# A nanobody against a Bathyarchaeota DUF3227 protein

The binder covers a largely helical surface, rich in glutamate and arginine, along with neighbouring loops. The target is a DUF3227 domain-containing protein from a Candidatus Bathyarchaeota archaeon. All structures and binding effects here come from computed models, not measurements.

Target: MGLVRMACGEDKEIIEVFRNVFRRVISSCLGGSVVEAVLFLLRERLRRDPFEVLWDDPKAFYSEMFRVFGDGAKVLVSVLVVGINNKYGLREDPSRLLEVMRSGQGSPDYVRSFMRRVAEVAGGE

Starting nanobody, numbered sequentially along its chain: QVQLQESGGGLVQAGGSLRLSCAGSGRLSSFYNVAWFRQAPGKEREFVSSITRKDGSTVYRDSVKGRFTIARDNAANAVYLQMNSLKPEDTAVYYCAARESLLAPQYWGQGTQVTVSS

Predicted complex (target, then binder):
Amino acid sequence: MGLVRMACGEDKEIIEVFRNVFRRVISSCLGGSVVEAVLFLLRERLRRDPFEVLWDDPKAFYSEMFRVFGDGAKVLVSVLVVGINNKYGLREDPSRLLEVMRSGQGSPDYVRSFMRRVAEVAGGE
Amino acid sequence: QVQLQESGGGLVQAGGSLRLSCAGSGRLSSFYNVAWFRQAPGKEREFVSSITRKDGSTVYRDSVKGRFTIARDNAANAVYLQMNSLKPEDTAVYYCAARESLLAPQYWGQGTQVTVSS
Repeated sequence: MGLVRMACGEDKEIIEVFRNVFRRVISSCLGGSVVEAVLFLLRERLRRDPFEVLWDDPKAFYSEMFRVFGDGAKVLVSVLVVGINNKYGLREDPSRLLEVMRSGQGSPDYVRSFMRRVAEVAGGE
Repeated sequence: QVQLQESGGGLVQAGGSLRLSCAGSGRLSSFYNVAWFRQAPGKEREFVSSITRKDGSTVYRDSVKGRFTIARDNAANAVYLQMNSLKPEDTAVYYCAARESLLAPQYWGQGTQVTVSS
């Protein structure tokens, strides 16, 4: 039995900053109505905050994205990563992120590191 | 209120090096992170690099990766930005910033000018 991990203030802050980045980038690329529809559908299907699911279980997050959007899930993730790179001057790899999320191999740690790097760059915006 | 002071800026030829220092009136190691930003004339301020208190992890803007290194010296209560292989496009005012958490406001230094001539 491992330590029960209390919701760390840092974890919640990373999730909150990442949610704001997601909204901003996707709204910029695809429109505000699209971003709100995506988040509503994901919340309804996951029955939780989608970004908490992304933090806890990226494979579950991606699986529901795929069920809702089919191959559009891959496009949405790619648009997000490219938009983040362009906005913040980063060079994150969309194919690597997608593979980790699909396969689950190294999934929580890699995805959490990605979310943290984004939050570090975007925090305070 | 914490005060931050940058030093080490100046004029340098392309290919040269500079080391910027950030000192604080309070302990820099108590902040969530310490970061460097820069602003060239007529441009928006942009992120350069950060170092996080928890595990010392770093983030770099892609255009400086491999050329710049951020480091923390807790004994000296300072954060440094070692800038190697400088290019004219690195010319900017460099600001040290610190925050108590990712959602907290940044404390900003006054900035130090870096000018890279060709």

At the start, binder Tyr32, Asn33, Ser50 and Thr52, in the CDR1 and CDR2 loops, hydrogen-bond to target Glu120. CDR3 reaches target Glu13 and the chain's tail, while the framework meets the loop around target Gly89. Each candidate edits the incumbent, the best binder so far, and is compared with it.

## Around target Glu120

Predicted affinity following V59M and R99K turns out lower. Methionine keeps valine's contact with target Arg117 but trades Glu120 for Val121, and lysine preserves arginine's hydrogen bond to the target Gly123 backbone. Binder Asn33 and Ser50 lose their bonds to Glu120, which may account for the decline.

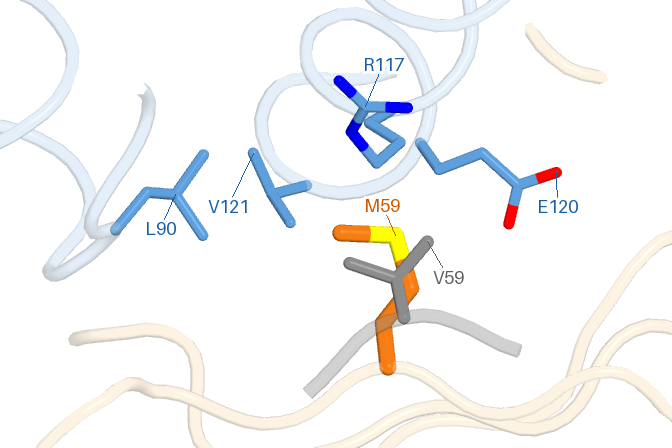
V59M beside target Arg117, Glu120 and Val121, with the old side chain gray, the new one orange and target residues blue. Each close-up shows one of several predicted models, with close polar atoms joined by dashes; the description keeps to bonds found in a majority of the models.

With N33R, V59W and R99N, predicted binding goes down sharply. The original residues touch target Glu120, Arg117 and Gly123. The candidate cannot be placed reliably, so crowding by arginine and tryptophan is only a guess.

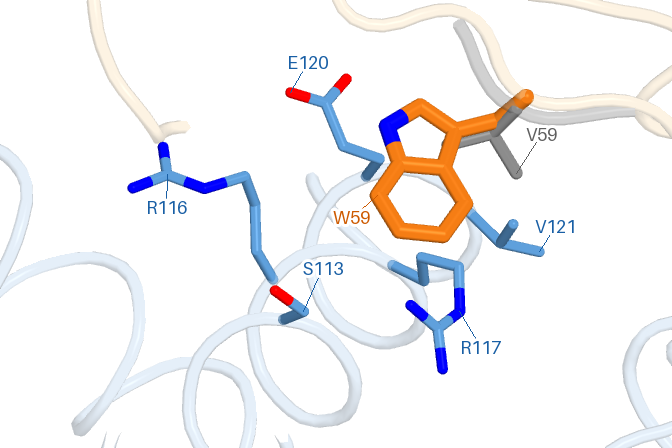
V59W, overlaid on the incumbent's pose, near target Arg116, Arg117 and Glu120.

The short version for S50K and V59D: likely much worse binding. Lysine replaces serine's hydrogen bond with a salt bridge to target Glu120, and aspartate adds one at target Arg117, where valine only packs. However, binder Asn33 and Thr52 lose their bonds to Glu120, suggesting that the charge pairs do not repay the disturbed network.

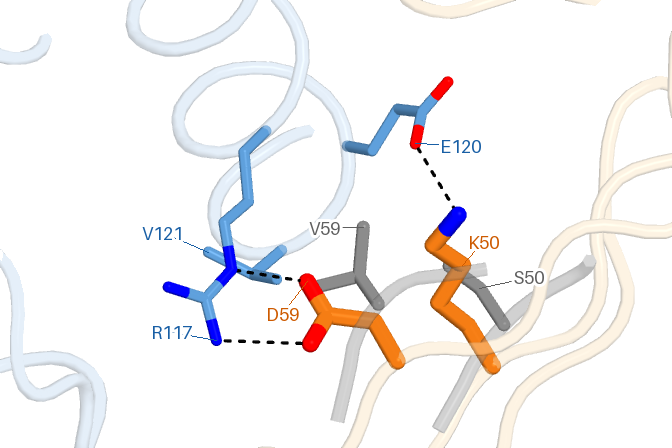
V59D and S50K with target Arg117, Glu120 and Val121.

## The acidic helix and the target's tail

Modelled affinity following N33Y and L103Y turns out far lower. Binder Tyr103 keeps leucine's packing and adds a hydrogen bond to target Glu16, but Tyr33 merely rests against target Glu120, where asparagine bonds. Neighbouring binder Tyr32 loses its bonds to target Glu10 and Glu120, perhaps displaced by the added ring.

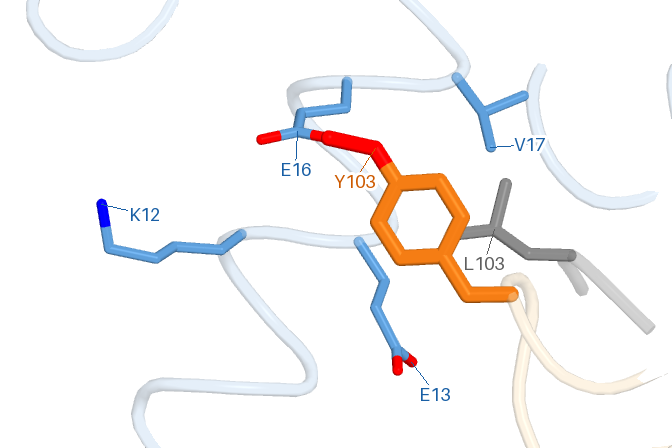
L103Y with target Glu13, Glu16 and Val17.

Note on K54L and L103I: predicted binding stays about level, and the incumbent remains. Isoleucine covers target Glu13 and Glu16 as leucine does. The salt bridge from binder Lys54 to target Glu10 disappears, so it seems to contribute little.

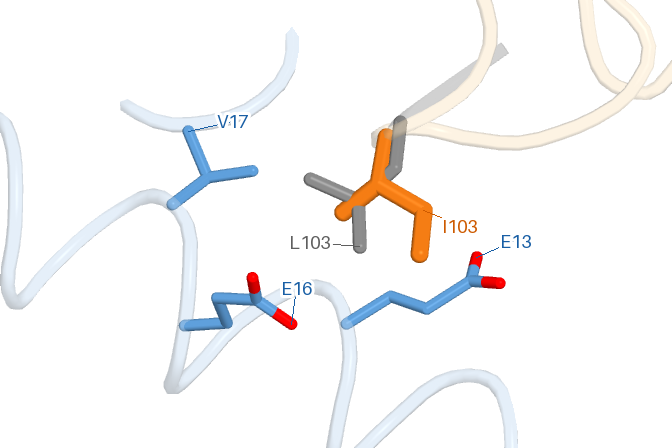
L103I with target Glu13, Glu16 and Val17.

For T52K and L102Q, much worse binding is likely. The edits remove threonine's hydroxyl from target Glu120 and put a polar amide where leucine meets the nonpolar target Ile14 and Ala119. Either could be costly, but no dependable pose emerges to tell.

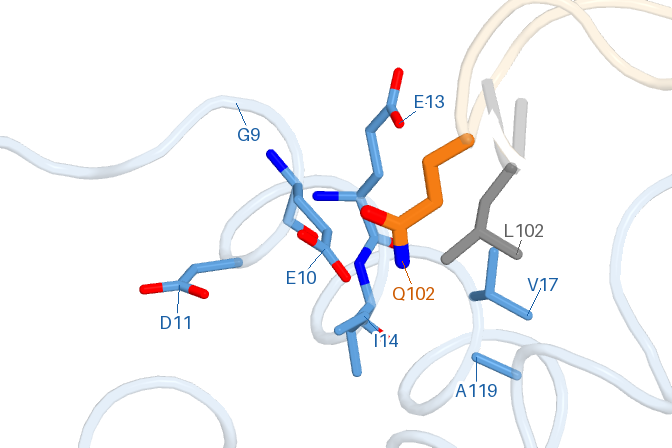
L102Q, overlaid on the incumbent's pose, near target Glu13, Ile14 and Ala119.

Computed affinity following Y32A and S101P turns out far lower. Alanine lacks the group that tyrosine bonds to target Glu10 and Glu120, and proline cannot donate serine's hydrogen bond to target Glu13. These losses are plausible causes, though the candidate's placement is uncertain.

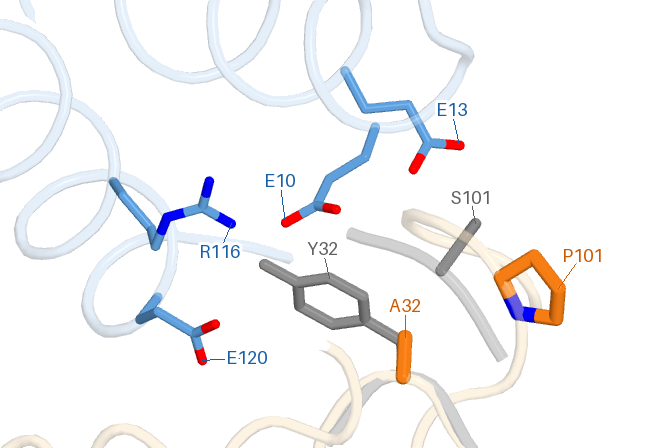
Y32A and S101P, overlaid on the incumbent's pose, near target Glu10, Glu13 and Glu120.

Note on N33H and R99H: predicted binding drops steeply. Histidine may be unable to match asparagine's geometry at target Glu120 or arginine's reach to target Gly123. The model offers no trustworthy new contacts to check.

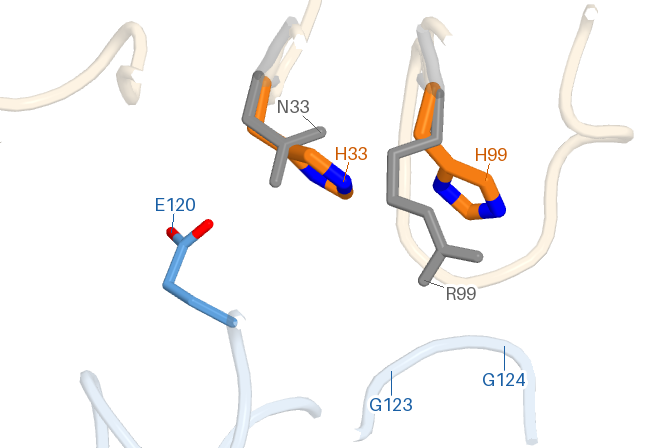
R99H and N33H, overlaid on the incumbent's pose, near target Glu120, Gly123 and Gly124.

## Target Glu10 and the patch around Ile14

The short version for Y32R, V34T and T52R: likely better binding. Binder Arg32 replaces tyrosine's hydrogen bonds with salt bridges to target Glu10 and Glu120. Binder Arg52 gives up threonine's bond to Glu120 and pairs with Glu10, though it sits near the positive target Arg116. Charge attraction apparently outweighs both that repulsion and the bonds lost by binder Asn33 and Ser50. Position 34 has no persistent contact before or after. All three edits enter the incumbent.

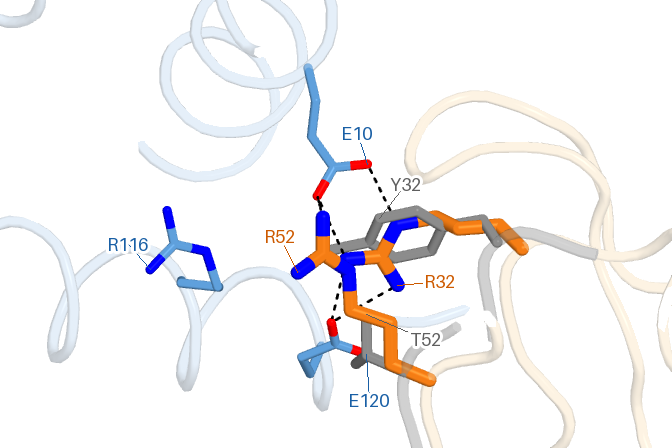
Y32R and T52R with target Glu10, Arg116 and Glu120.

Predicted affinity following N33Y and L102K turns out far lower. Binder Asn33 now only grazes target Glu120, while Leu102 lies against target Ile14 and Ala119, which probably suit a charge poorly. Without a reliable pose, the cause stays open.

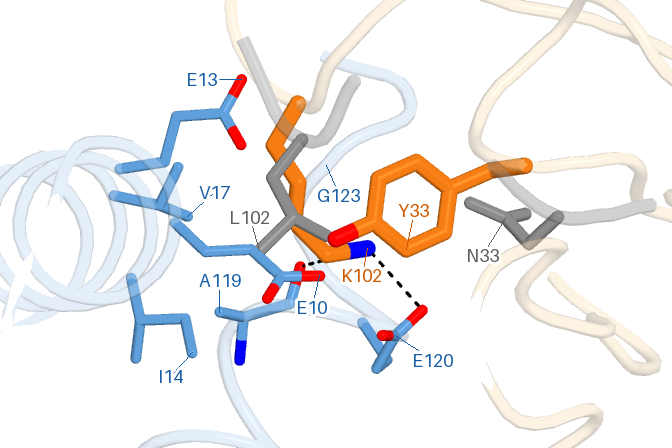
L102K and N33Y with target Ile14, Ala119 and Glu120.

With R52K and L103F, modelled binding goes down sharply. Lysine keeps arginine's salt bridge to target Glu10, and phenylalanine, like leucine, covers target Glu13, Glu16 and Val17. Binder Ser101 loses its bond to Glu13, but the contacts hardly explain so large a drop.

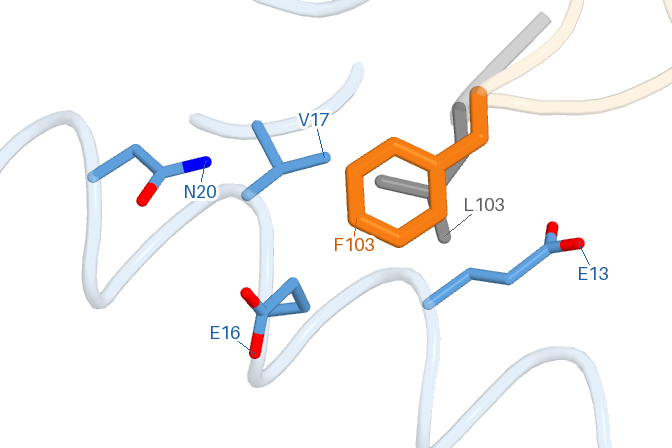
L103F with target Glu13, Glu16, Val17 and Asn20.

The short version for V59T, L102M and L103G: likely worse binding. Threonine hydrogen-bonds to target Glu120 where valine packs. Methionine loses leucine's contact with target Ile14, and glycine gives up the packing along target Glu13, Glu16 and Val17. Thinner coverage of this helix may be the cost.

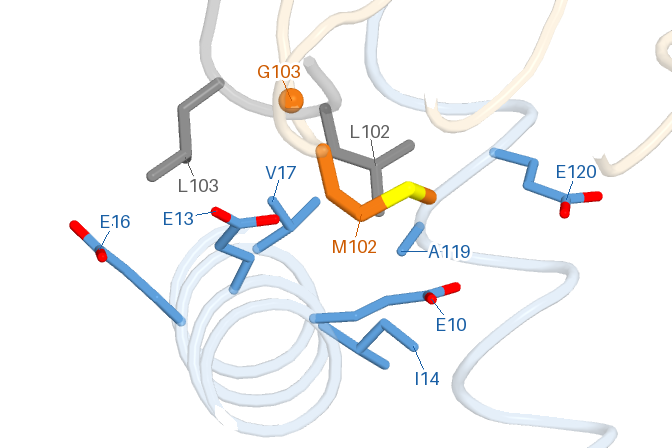
L102M and L103G with target Glu13, Ile14, Glu16 and Val17.

Computed affinity following R32T and L102V turns out far lower. Valine retains much of leucine's packing and reaches target Val17. Threonine forfeits arginine's salt bridges to target Glu10 and Glu120, which looks the likelier cause, although the edits are not tested apart.

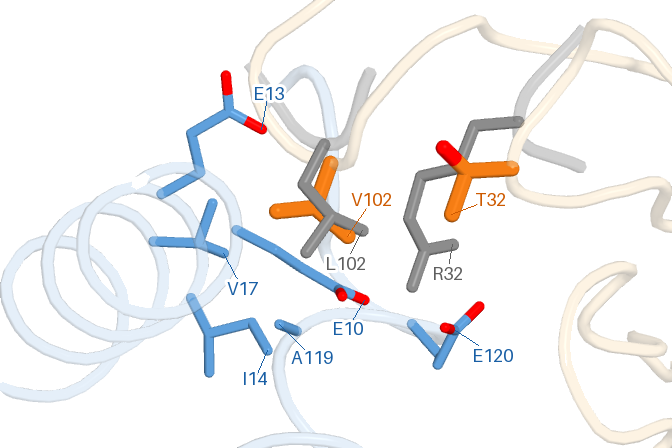
L102V and R32T with target Glu10, Ile14, Val17 and Glu120.

## Target Arg116, Arg117 and the neighbouring helix

Note on R52T and S57F: predicted binding goes up. The restored threonine gives up the salt bridge to target Glu10 but hydrogen-bonds to target Arg116, removing a close pair of like charges. Phenylalanine lies across target Arg116, Arg117 and Glu120, where serine has no lasting contact; such long side chains offer a ring ample surface. Binder Asp55 also gains a salt bridge to Arg116. Both edits carry forward.

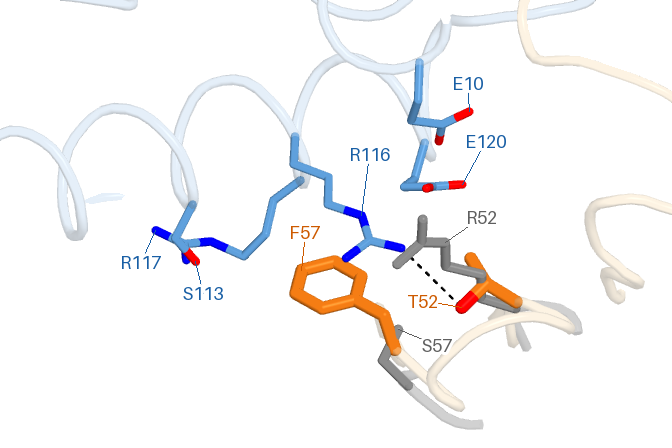
R52T and S57F with target Glu10, Arg116, Arg117 and Glu120.

For R32Y and L102A, better binding is likely. Tyrosine trades arginine's salt bridges for packing against target Glu10 and Glu120 and a hydrogen bond to the latter, removing another positive charge near target Arg116. Alanine keeps leucine's contacts with target Glu13 and Ile14 but withdraws from Ala119 and Glu120. Binder Asn33 and Ser50 regain their bonds to Glu120, possibly because it has more room. This candidate becomes the incumbent.

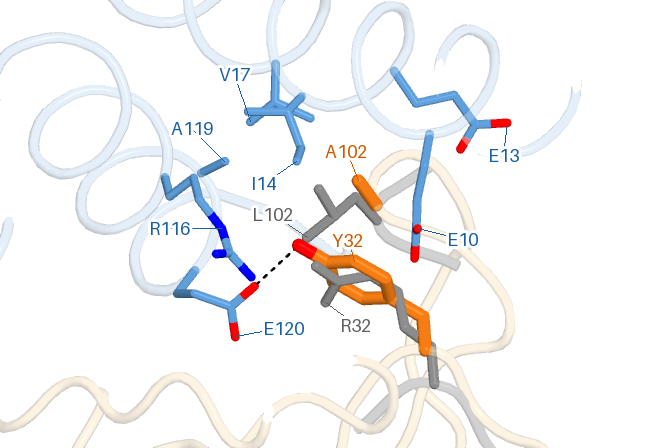
L102A and R32Y with target Glu10, Glu13, Ile14 and Glu120.

Modelled affinity following S50N, A102K and L103R turns out far lower. The binder adopts a different pose. Its positions 102 and 103 leave target Glu13, with lysine pairing with target Glu120 instead, while position 50 switches from Glu120 to Glu13. The new charges may fit the former site poorly.

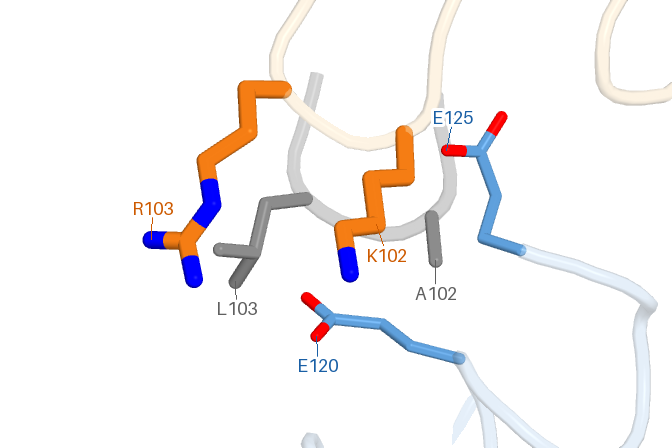
A102K and L103R near target Glu120 and Glu125, with the incumbent overlaid on the candidate's pose.

Note on F57L and S101A: predicted binding goes down. Phenylalanine spans target Ser113, Arg116 and Arg117, whereas leucine reaches only Arg116. Alanine loses serine's hydrogen bond to target Glu13. Either loss could contribute.

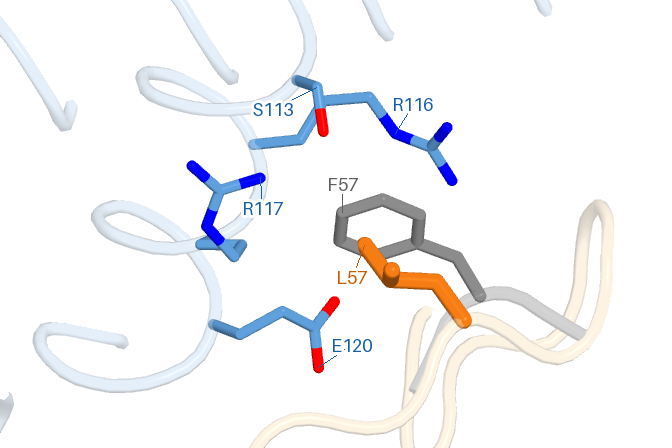
F57L with target Ser113, Arg116 and Arg117.

## The whole interface

The best design carries V34T, S57F and L102A, with positions 32 and 52 back at their starting residues. It is predicted to bind far better than the start, through a confidently modelled interface.

Final nanobody: QVQLQESGGGLVQAGGSLRLSCAGSGRLSSFYNTAWFRQAPGKEREFVSSITRKDGFTVYRDSVKGRFTIARDNAANAVYLQMNSLKPEDTAVYYCAARESALAPQYWGQGTQVTVSS

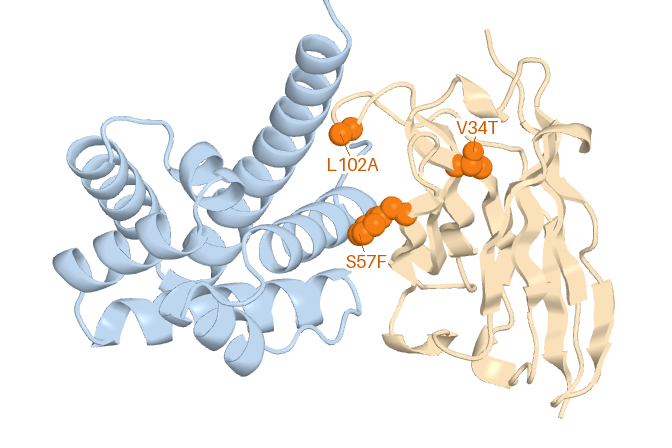
The final complex, with the target pale blue, the binder pale orange and the side chains changed by V34T, S57F and L102A as orange spheres.

The predictions favor neutral hydrogen-bond donors around target Glu120, supplied by binder Tyr32, Asn33 and Ser50, alongside a salt bridge from Arg99. Arginine also serves at position 32, while candidates with short residues there fare poorly. Target Arg116 and Arg117 appear to suit an aromatic ring at binder position 57, flanked by acidic Asp55 and compact Val59.

Along the target helix bearing Glu13, the favored binder combination is polar Ser101, small Ala102 and an aliphatic leucine or isoleucine at 103. Framework Phe47 covers target Val121, and framework Arg61 and Asp62 hold the loop around target Gly89. Binder Thr34 has no evident interface role.

The predictions argue against bulk at binder position 33, glutamine or lysine at 102, and replacing Val59 or Arg99. Added positive charge calls for care, since target Arg116 lies among the glutamates. Because every candidate combines edits, these single-position preferences remain inferences.